Edits to a minibinder against a Paenibacillus sigma-70 family RNA polymerase sigma factor

Target sequence: MSKRVVDEELKHIIHRAKHGDREAFANLVQRFKGHVYRYAAGMLGDRMDAEDVSQETFIKAYYSLSSLDNEYAFSSWILRIAGNLCKDRLKKRANTPMQDMDEEQNERIADRHAADPLEKLSMEEGLGRLSVGHREVLLLHEIQGYNYEEIAEMIGVPLGTVKSRLFAARMNLRNELRRED

Starting binder sequence: MSEIEELAEELEDLTFEELNEMLAPVLDPEDIVEAIEQFDPEEKAEFFRQDAAINALIVKRMLERGEDEIAEIDMETARDLERWYREYAEAAEE

The two are predicted to dock like this:
């Protein structure tokens, strides 16, 4: 959970990947795909979409890794790419008319969210009831283990704004889960 | 004029950076939800009144800077804080 830190070994792998070493980049994909997938799944609430975002994230990273100035920021940098892709997909969902979606896809989405009642007490369902912005900061802090300063840099807002969003997100999540007691 | 709007007018001269420093409460957000449970209703109401006013001004500053997409997230935060203020202010009038 808290292993988002780039050590000296990982730094060397990132450095080689920046300079075109395809084996080094494949190593990075293997090391970070779990982090990227978990973040995307938490943001999107859909396994297929999360897999698609994960793949697209690493494709974009491959072509933009040379622009990463600080190898120690790789973990947060890759999640920033994933986060932007997640937000783009959520924006498209909000704007897509229902007649453009087939019936089978709609049923799969519904079945996934209406699964085992014990899973309704899960963090996943609570997160899905939050707004995108509150969900984002909660996932970055509680699931991915970033501190407030790291989150502020990742999402481009000051520390005070991160704390305020996290507070509101925790209050809303607690209220959503409290009624089951 | 609401009590939140009155406080916001008092803070209107503060910069975006100063307003954000005021949002950095003494308590860590990890602990603050639990700590607030121990506040009496008057203390809760005052806490949320201050946060709602500061967040409303933060949103205003973001809009002035052309950061409309970011501001939408913090408008939501400000509305939540205002709702909680009203709930606890009513409880304090017992």
């Amino acid at each position: 959970m808290s292993k988002r830190v780039v050590d000296e070994e990982l730094k060397h792998i990132i450095h080689r990947a920046k300079h075109g070493d395809r084996e080094a980049f494949a190593n990075l994909v293997q090391r970070f795909k779990g982090h990227v997938y978990r973040y995307a799944a938490g943001m999107l609430g859909d396994r297929m979409d999360a897999e698609d975002v994960s793949q697209e994230t690493f494709i974009k990273a491959y072509y933009s890794l040379s622009s990463l100035d600080n190898e120690y920021a790789f973990s947060s940098w890759i999640l920033r790419i994933a986060g932007n892709l997640c937000k783009d997909r959520l924006k498209k969902r909000a704007n897509t008319p229902m007649q453009d979606m087939d019936e089978e896809q709609n049923e799969r989405i519904a079945d996934r969210h209406a699964a085992d009642p014990l899973e309704k007490l899960s963090m996943e369902e609570g997160l899905g009831r939050l707004s995108v912005g509150h969900r984002e900061v909660l996932l970055l802090h509680e699931i991915q283990g970033y501190n407030y300063e790291e989150i502020a840099e990742m999402i481009g807002v000051p520390l005070g704004t991160v704390k305020s969003r996290l507070f509101a997100a925790r209050m809303n999540l607690r209220n959503e889960l409290r009624r089951e007691d | 004029m609401s009590e939140i709007e009155e406080l916001a007018e008092e803070l209107e001269d503060l910069t975006f950076e100063e307003l954000n420093e005021m949002l950095a409460p003494v308590l860590d957000p990890e602990d603050i939800v639990e700590a607030i449970e121990q506040f009496d209703p008057e203390e809760k109401a005052e806490f949320f009144r201050q946060d709602a006013a500061i967040n409303a001004l933060i949103v205003k500053r973001m809009l002035e800077r052309g950061e409309d997409e970011i501001a939408e997230i913090d408008m939501e935060t400000a509305r939540d804080l205002e709702r909680w203020y009203r709930e606890y202010a009513e409880a304090a009038e017992e």

All structures and binding outcomes here came from computation, not from experimental measurement.

Mutant 1. Predicted binding by the L23K/F47W/N55F variant fell far below that of the reference, the best design so far (here, the starting binder). Binder L23 had rested against target G160, F47 against target F167, and N55 had hydrogen-bonded to target S164. No reliable pose emerged, so added charge, added bulk and the lost polar group all remained possible causes.

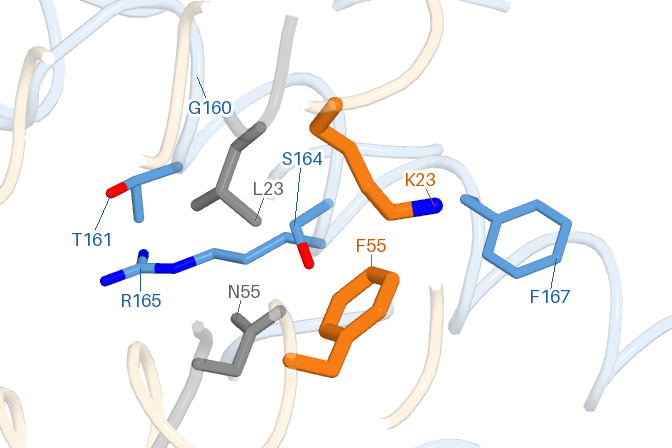
L23K and N55F overlaid on the earlier pose near target G160, S164 and F167, with old side chains gray, new ones orange and target residues blue. Throughout, dashed lines are the polar contacts of just the one model drawn; a bond that most other predictions lack is treated as absent in the text.

Mutant 2. Once I70Q/W84Y was made, the predicted interaction was strengthened. Binder I70 had only grazed the target, whereas Q70 lay against target V157 and hydrogen-bonded to target R165 and the I155 backbone. Binder Y84 kept tryptophan's contact with target M171, gave up target A168, and hydrogen-bonded to target N172 and N175. Both sites seemed to suit polar tips, though neither edit was isolated. This mutant became the reference.

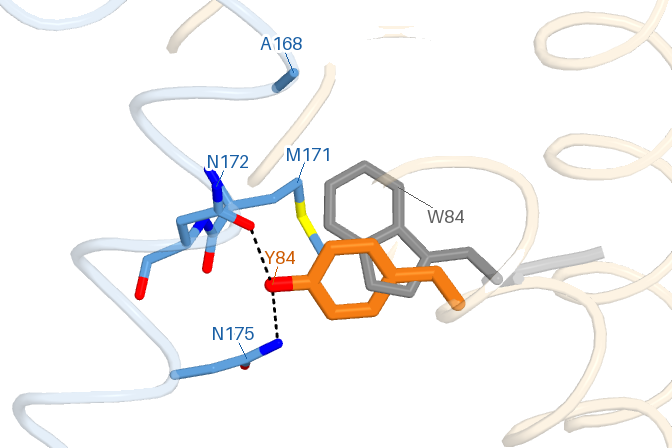
W84Y beside target A168, M171, N172 and N175.

Mutant 3. Looked at N20D/I32M. Predicted call: little change in binding. Binder D20 kept asparagine's contacts with target P158 and T161 and added a hydrogen bond to the target G160 backbone, while M32 met target F167 as I32 had. The backbone bond from binder P25 to target K163 disappeared, perhaps offsetting any gain. Neither edit was kept.

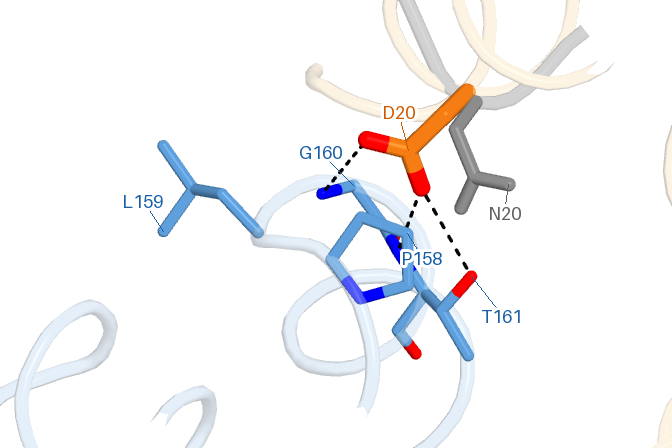
N20D beside target P158, L159, G160 and T161.

Mutant 4. Predicted binding by the E34D/F48H variant trailed the reference badly, with no dependable pose. Binder E34 had formed a salt bridge with target R174, and F48 had lain against target F167 and M171. Aspartate may have been too short, or histidine too polar for that hydrophobic patch.

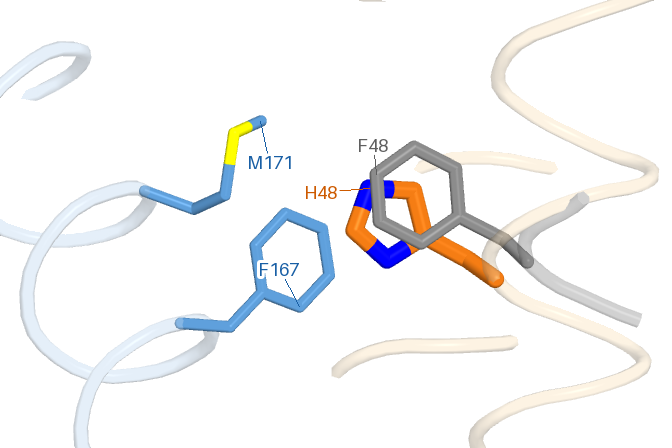
F48H overlaid on the earlier pose near target F167 and M171.

Mutant 5. Once N20G/E76D was made, the modelled interaction was severely undermined. Binder G20 lost the hydrogen bonds to target T161, and the shorter D76 lost the one to target S131. Binder Q70 also released the target I155 backbone. A new contact between binder M62 and target V157 evidently did not compensate.

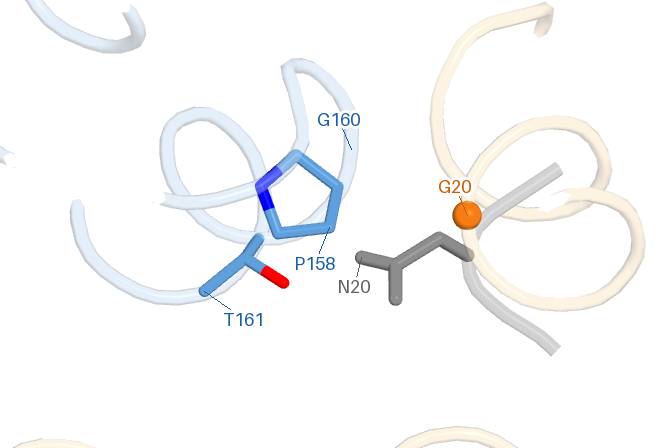
N20G near target P158, G160 and T161.

Mutant 6. Looked at V33L/T77N. Predicted call: greatly reduced binding. Binder V33 had nestled among target F167, M171 and R174, and T77 had hydrogen-bonded to target H134. Both replacements were larger and might have crowded the interface, but no trustworthy pose was available to show it.

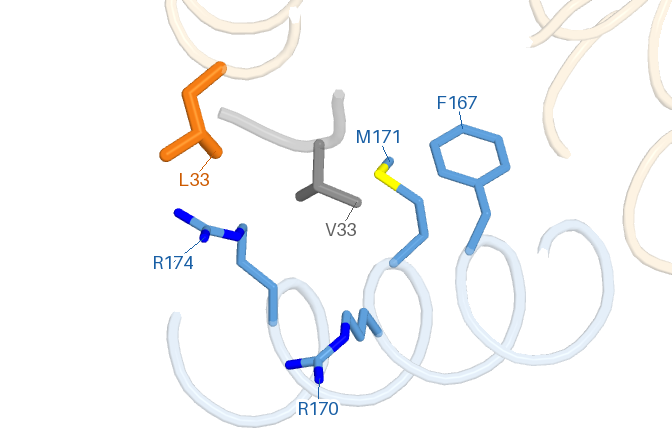
V33L overlaid on the earlier pose near target F167, R170, M171 and R174.

Mutant 7. The N20I/F48W variant was predicted to bind far more weakly than the reference, and its placement was uncertain. Isoleucine could not reproduce binder N20's side-chain hydrogen bonding to target T161. Tryptophan, like histidine earlier, may have fitted against target F167 and M171 less well than binder F48.

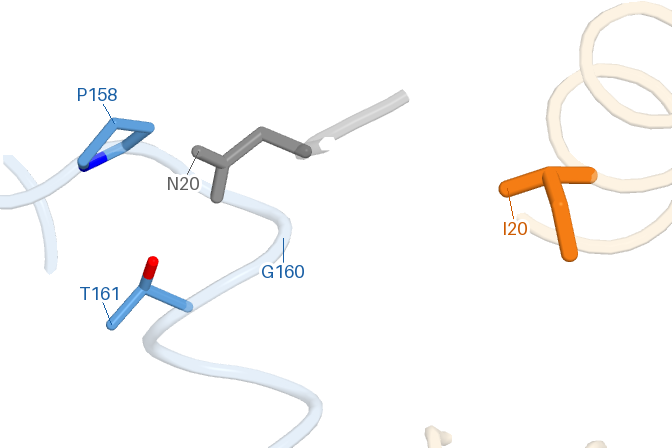
N20I overlaid on the earlier pose near target P158, G160 and T161.

Mutant 8. Once E37N/D74E/Y84M was made, the predicted interaction weakened sharply and no pose was convincing. The edits removed the charge pairing binder E37 with target R178, lengthened the acid paired with target R165, and took away the ring and hydroxyl facing target M171, N172 and N175. Their costs could not be separated.

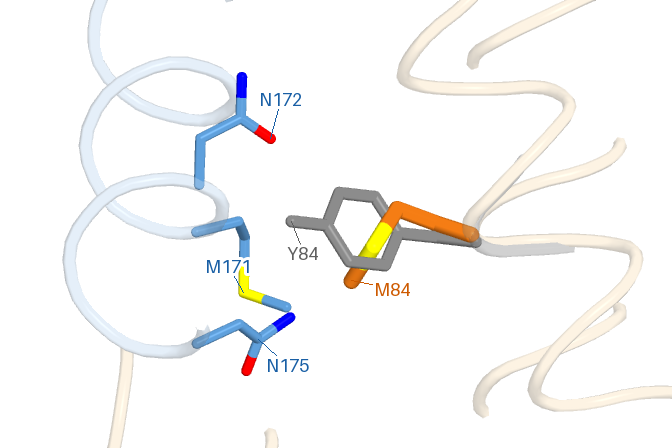
Y84M overlaid on the earlier pose near target M171, N172 and N175.

Mutant 9. Looked at E37K/I58V. Predicted call: much weaker binding, without a reliable pose. Binder I58 had only brushed target T161, making loss of the salt bridge from E37 to target R178 the likelier cause. Together with mutant 8, this suggested that the arginine-rich target surface favored an acid here.

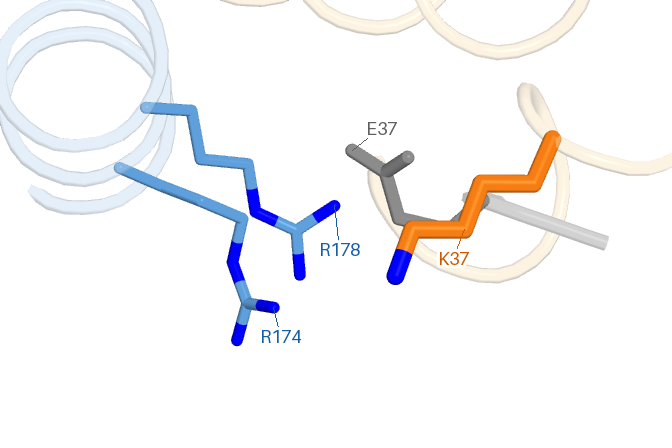
E37K overlaid on the earlier pose near target R174 and R178.

Mutant 10. Computed binding by the E69D/E87Q variant lagged far behind the reference. Binder D69 kept the salt bridge to target K91 but sat near target D88, a possible repulsion, and binder E34 lost its bridge to target R174. Binder position 87 had no lasting contact before or after.

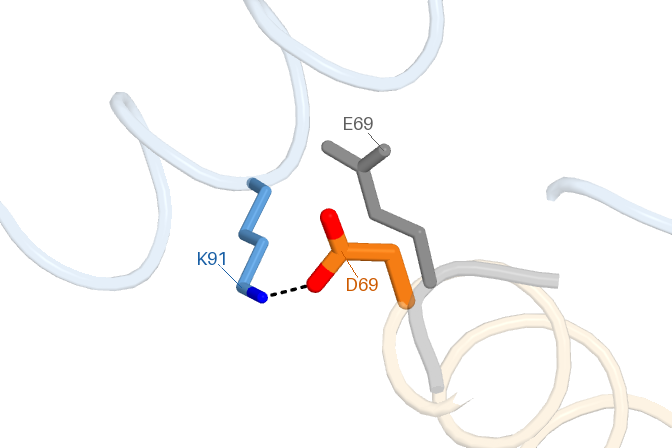
E69D near target K91, with the old binder overlaid on the new pose.

Mutant 11. Once P29L/L81T was made, the predicted interaction was badly undermined, leaving no credible pose. Binder P29, in a loop, had touched target Y148, K163, L166 and F167, and binder L81 had also met that phenylalanine. Losing proline's rigidity or leucine's hydrophobic reach could have been responsible.

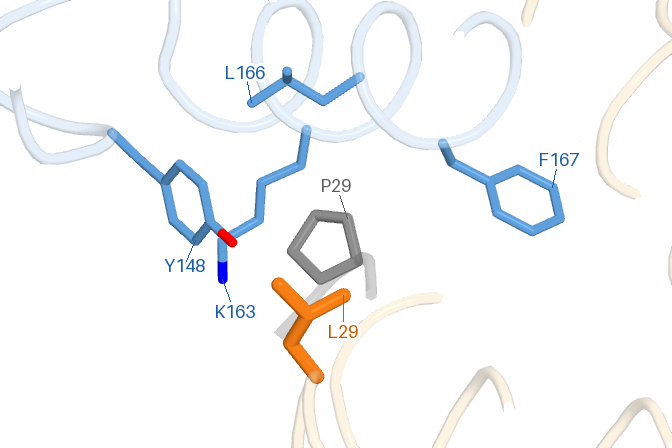
P29L overlaid on the earlier pose near target Y148, K163, L166 and F167.

Mutant 12. Looked at F16V/Q70M. Predicted call: a large drop in binding, with the pose unresolved. Valine offered less surface than the binder F16 ring that had lain against target P158. Methionine lacked the amide through which binder Q70 had bonded to target R165 and the I155 backbone. Either loss may have mattered.

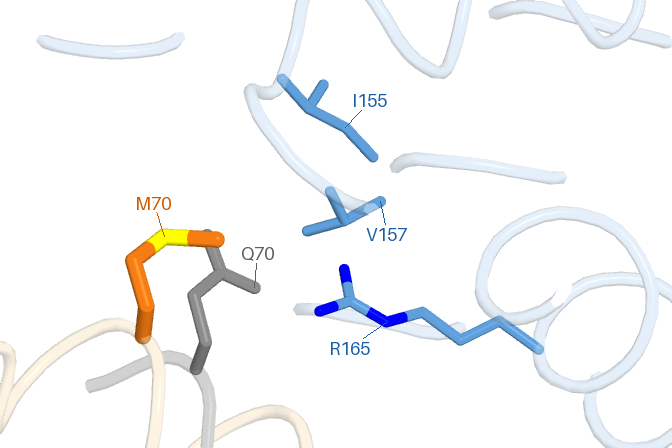
Q70M near target I155, V157 and R165.

Mutant 13. Predicted binding by the N20D/D51L/A91L variant surpassed that of the reference. Binder D20 again added a bond to the target G160 backbone. Binder L51 settled against target F167, which D51 had scarcely reached, while position 91 still made no lasting contact. Nearby contacts shifted, with binder A24 and L27 engaging target K163 as P25 let go. Since N20D had brought no gain in mutant 3, placing leucine beside the aromatic ring was a plausible but unisolated cause. All three edits entered the reference.

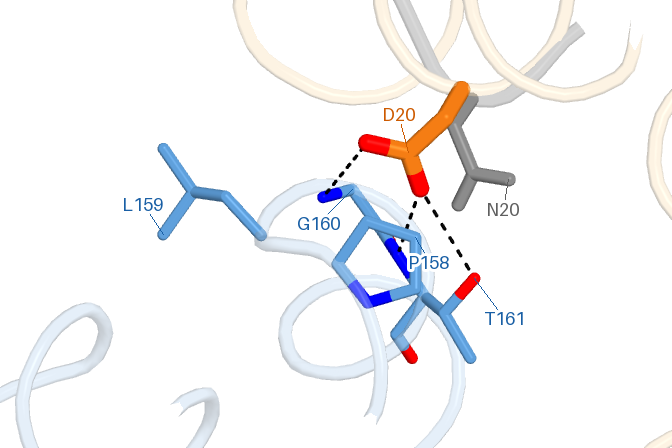
N20D beside target P158, L159, G160 and T161.

Mutant 14. Once E30D/I32M/E76Q was made, the predicted interaction stayed about level with the reference. Binder E30 had bonded to target R170 through its backbone; D30 formed a salt bridge there and hydrogen-bonded to target H141 and Y148, but approached the like-charged target E142. Binder M32 still met target F167, and Q76 traded the bond to target S131 for contact with target H134. The edits were not kept.

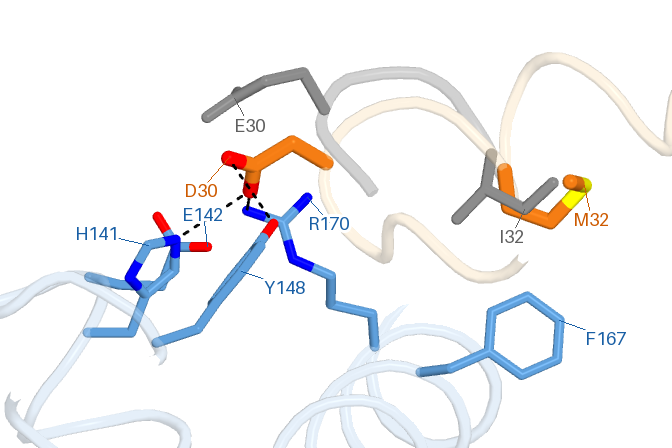
E30D and I32M near target H141, E142, Y148, F167 and R170.

Mutant 15. Looked at I73W/D80Q. Predicted call: far weaker binding. Binder W73 retained isoleucine's contacts with target G133 and R165 and also reached target V132, while Q80 kept the hydrogen bond to target N172. Binder E76 lost its bond to target S131, but so had Q76 in mutant 14 without apparent cost. The contacts did not explain the drop.

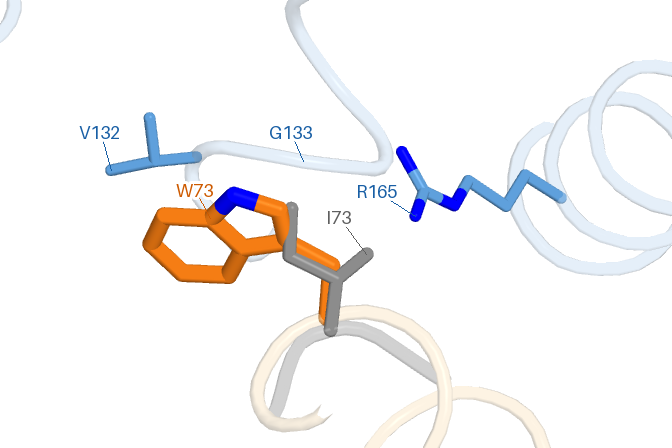
I73W beside target V132, G133 and R165.

Mutant 16. Predicted binding by the E21G/I32M variant resembled that of the reference, which was retained. Binder position 21 had no stable target contact either way, and M32 again took isoleucine's place against target F167. The bond from binder E76 to target S131 vanished here too, suggesting it was dispensable.

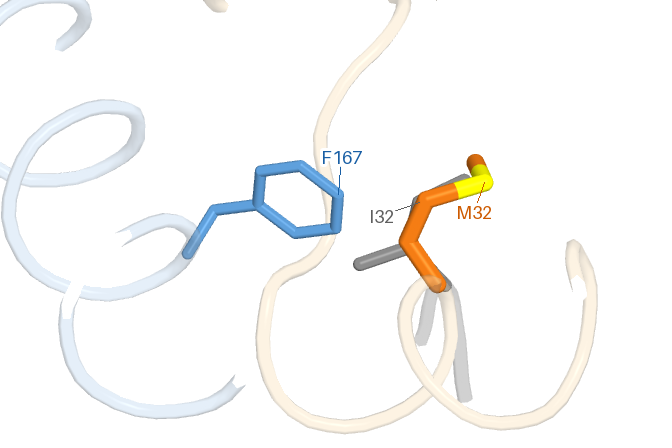
I32M beside target F167.

Mutant 17. Once D28A/E30D was made, the modelled interaction was essentially preserved. Binder A28 lost aspartate's salt bridge to target K163, while D30 kept the backbone bond to target R170 and added a hydrogen bond to target Y148. The changes may have cancelled, or both may have been minor. The reference stayed unchanged.

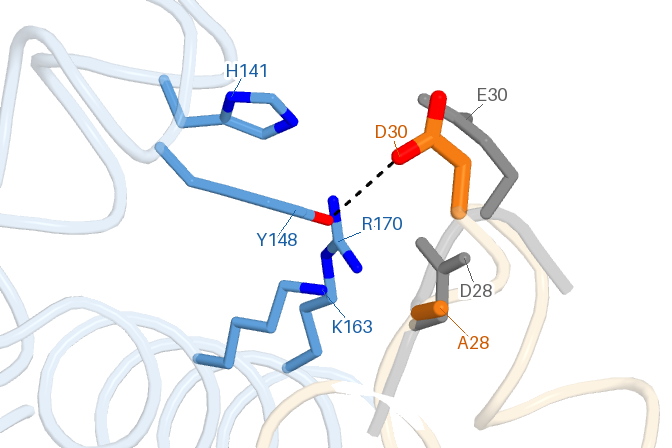
E30D and D28A near target H141, Y148, K163 and R170.

The best design was mutant 13, which carried N20D/D51L/I70Q/W84Y/A91L. It was predicted to bind better than the starting binder, with a confidently modelled interface.

Final binder sequence: MSEIEELAEELEDLTFEELDEMLAPVLDPEDIVEAIEQFDPEEKAEFFRQLAAINALIVKRMLERGEDEQAEIDMETARDLERYYREYAELAEE

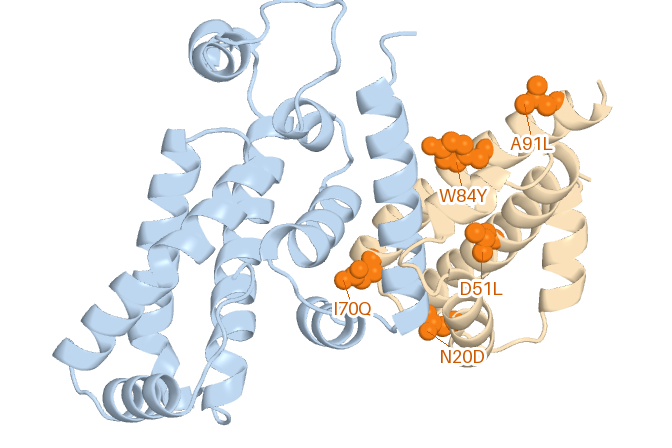
The final complex, with the target pale blue, the binder pale orange and side chains differing from the start as orange spheres.

The predictions favored a hydrophobic cradle for target F167 and M171, built from binder L27, I32, V33, I36, F47, F48, L51 and L81, with methionine tolerated at 32. Binder F16, P29 and I73 supplied further nonpolar contact. Around these, they favored hydrogen bonding: aspartate or asparagine at binder 20 for the target turn at G160 and T161, glutamine at 70 for target I155 and R165, and tyrosine at 84 for target N172 and N175. Binder N55, T77 and D80 bonded to target S164, H134 and N172, respectively. Acids at binder 37, 69 and 74 matched target R174 or R178, K91 and R165.

Binder positions 21, 28, 30 and 76 accepted some change. The predictions argued against enlarging or adding polarity to the residues around target F167, stripping the polar groups from binder 20 or 70, and removing the acid at 37. Because every mutant combined edits, these preferences remained inferences, and extra contacts alone did not ensure stronger predicted binding.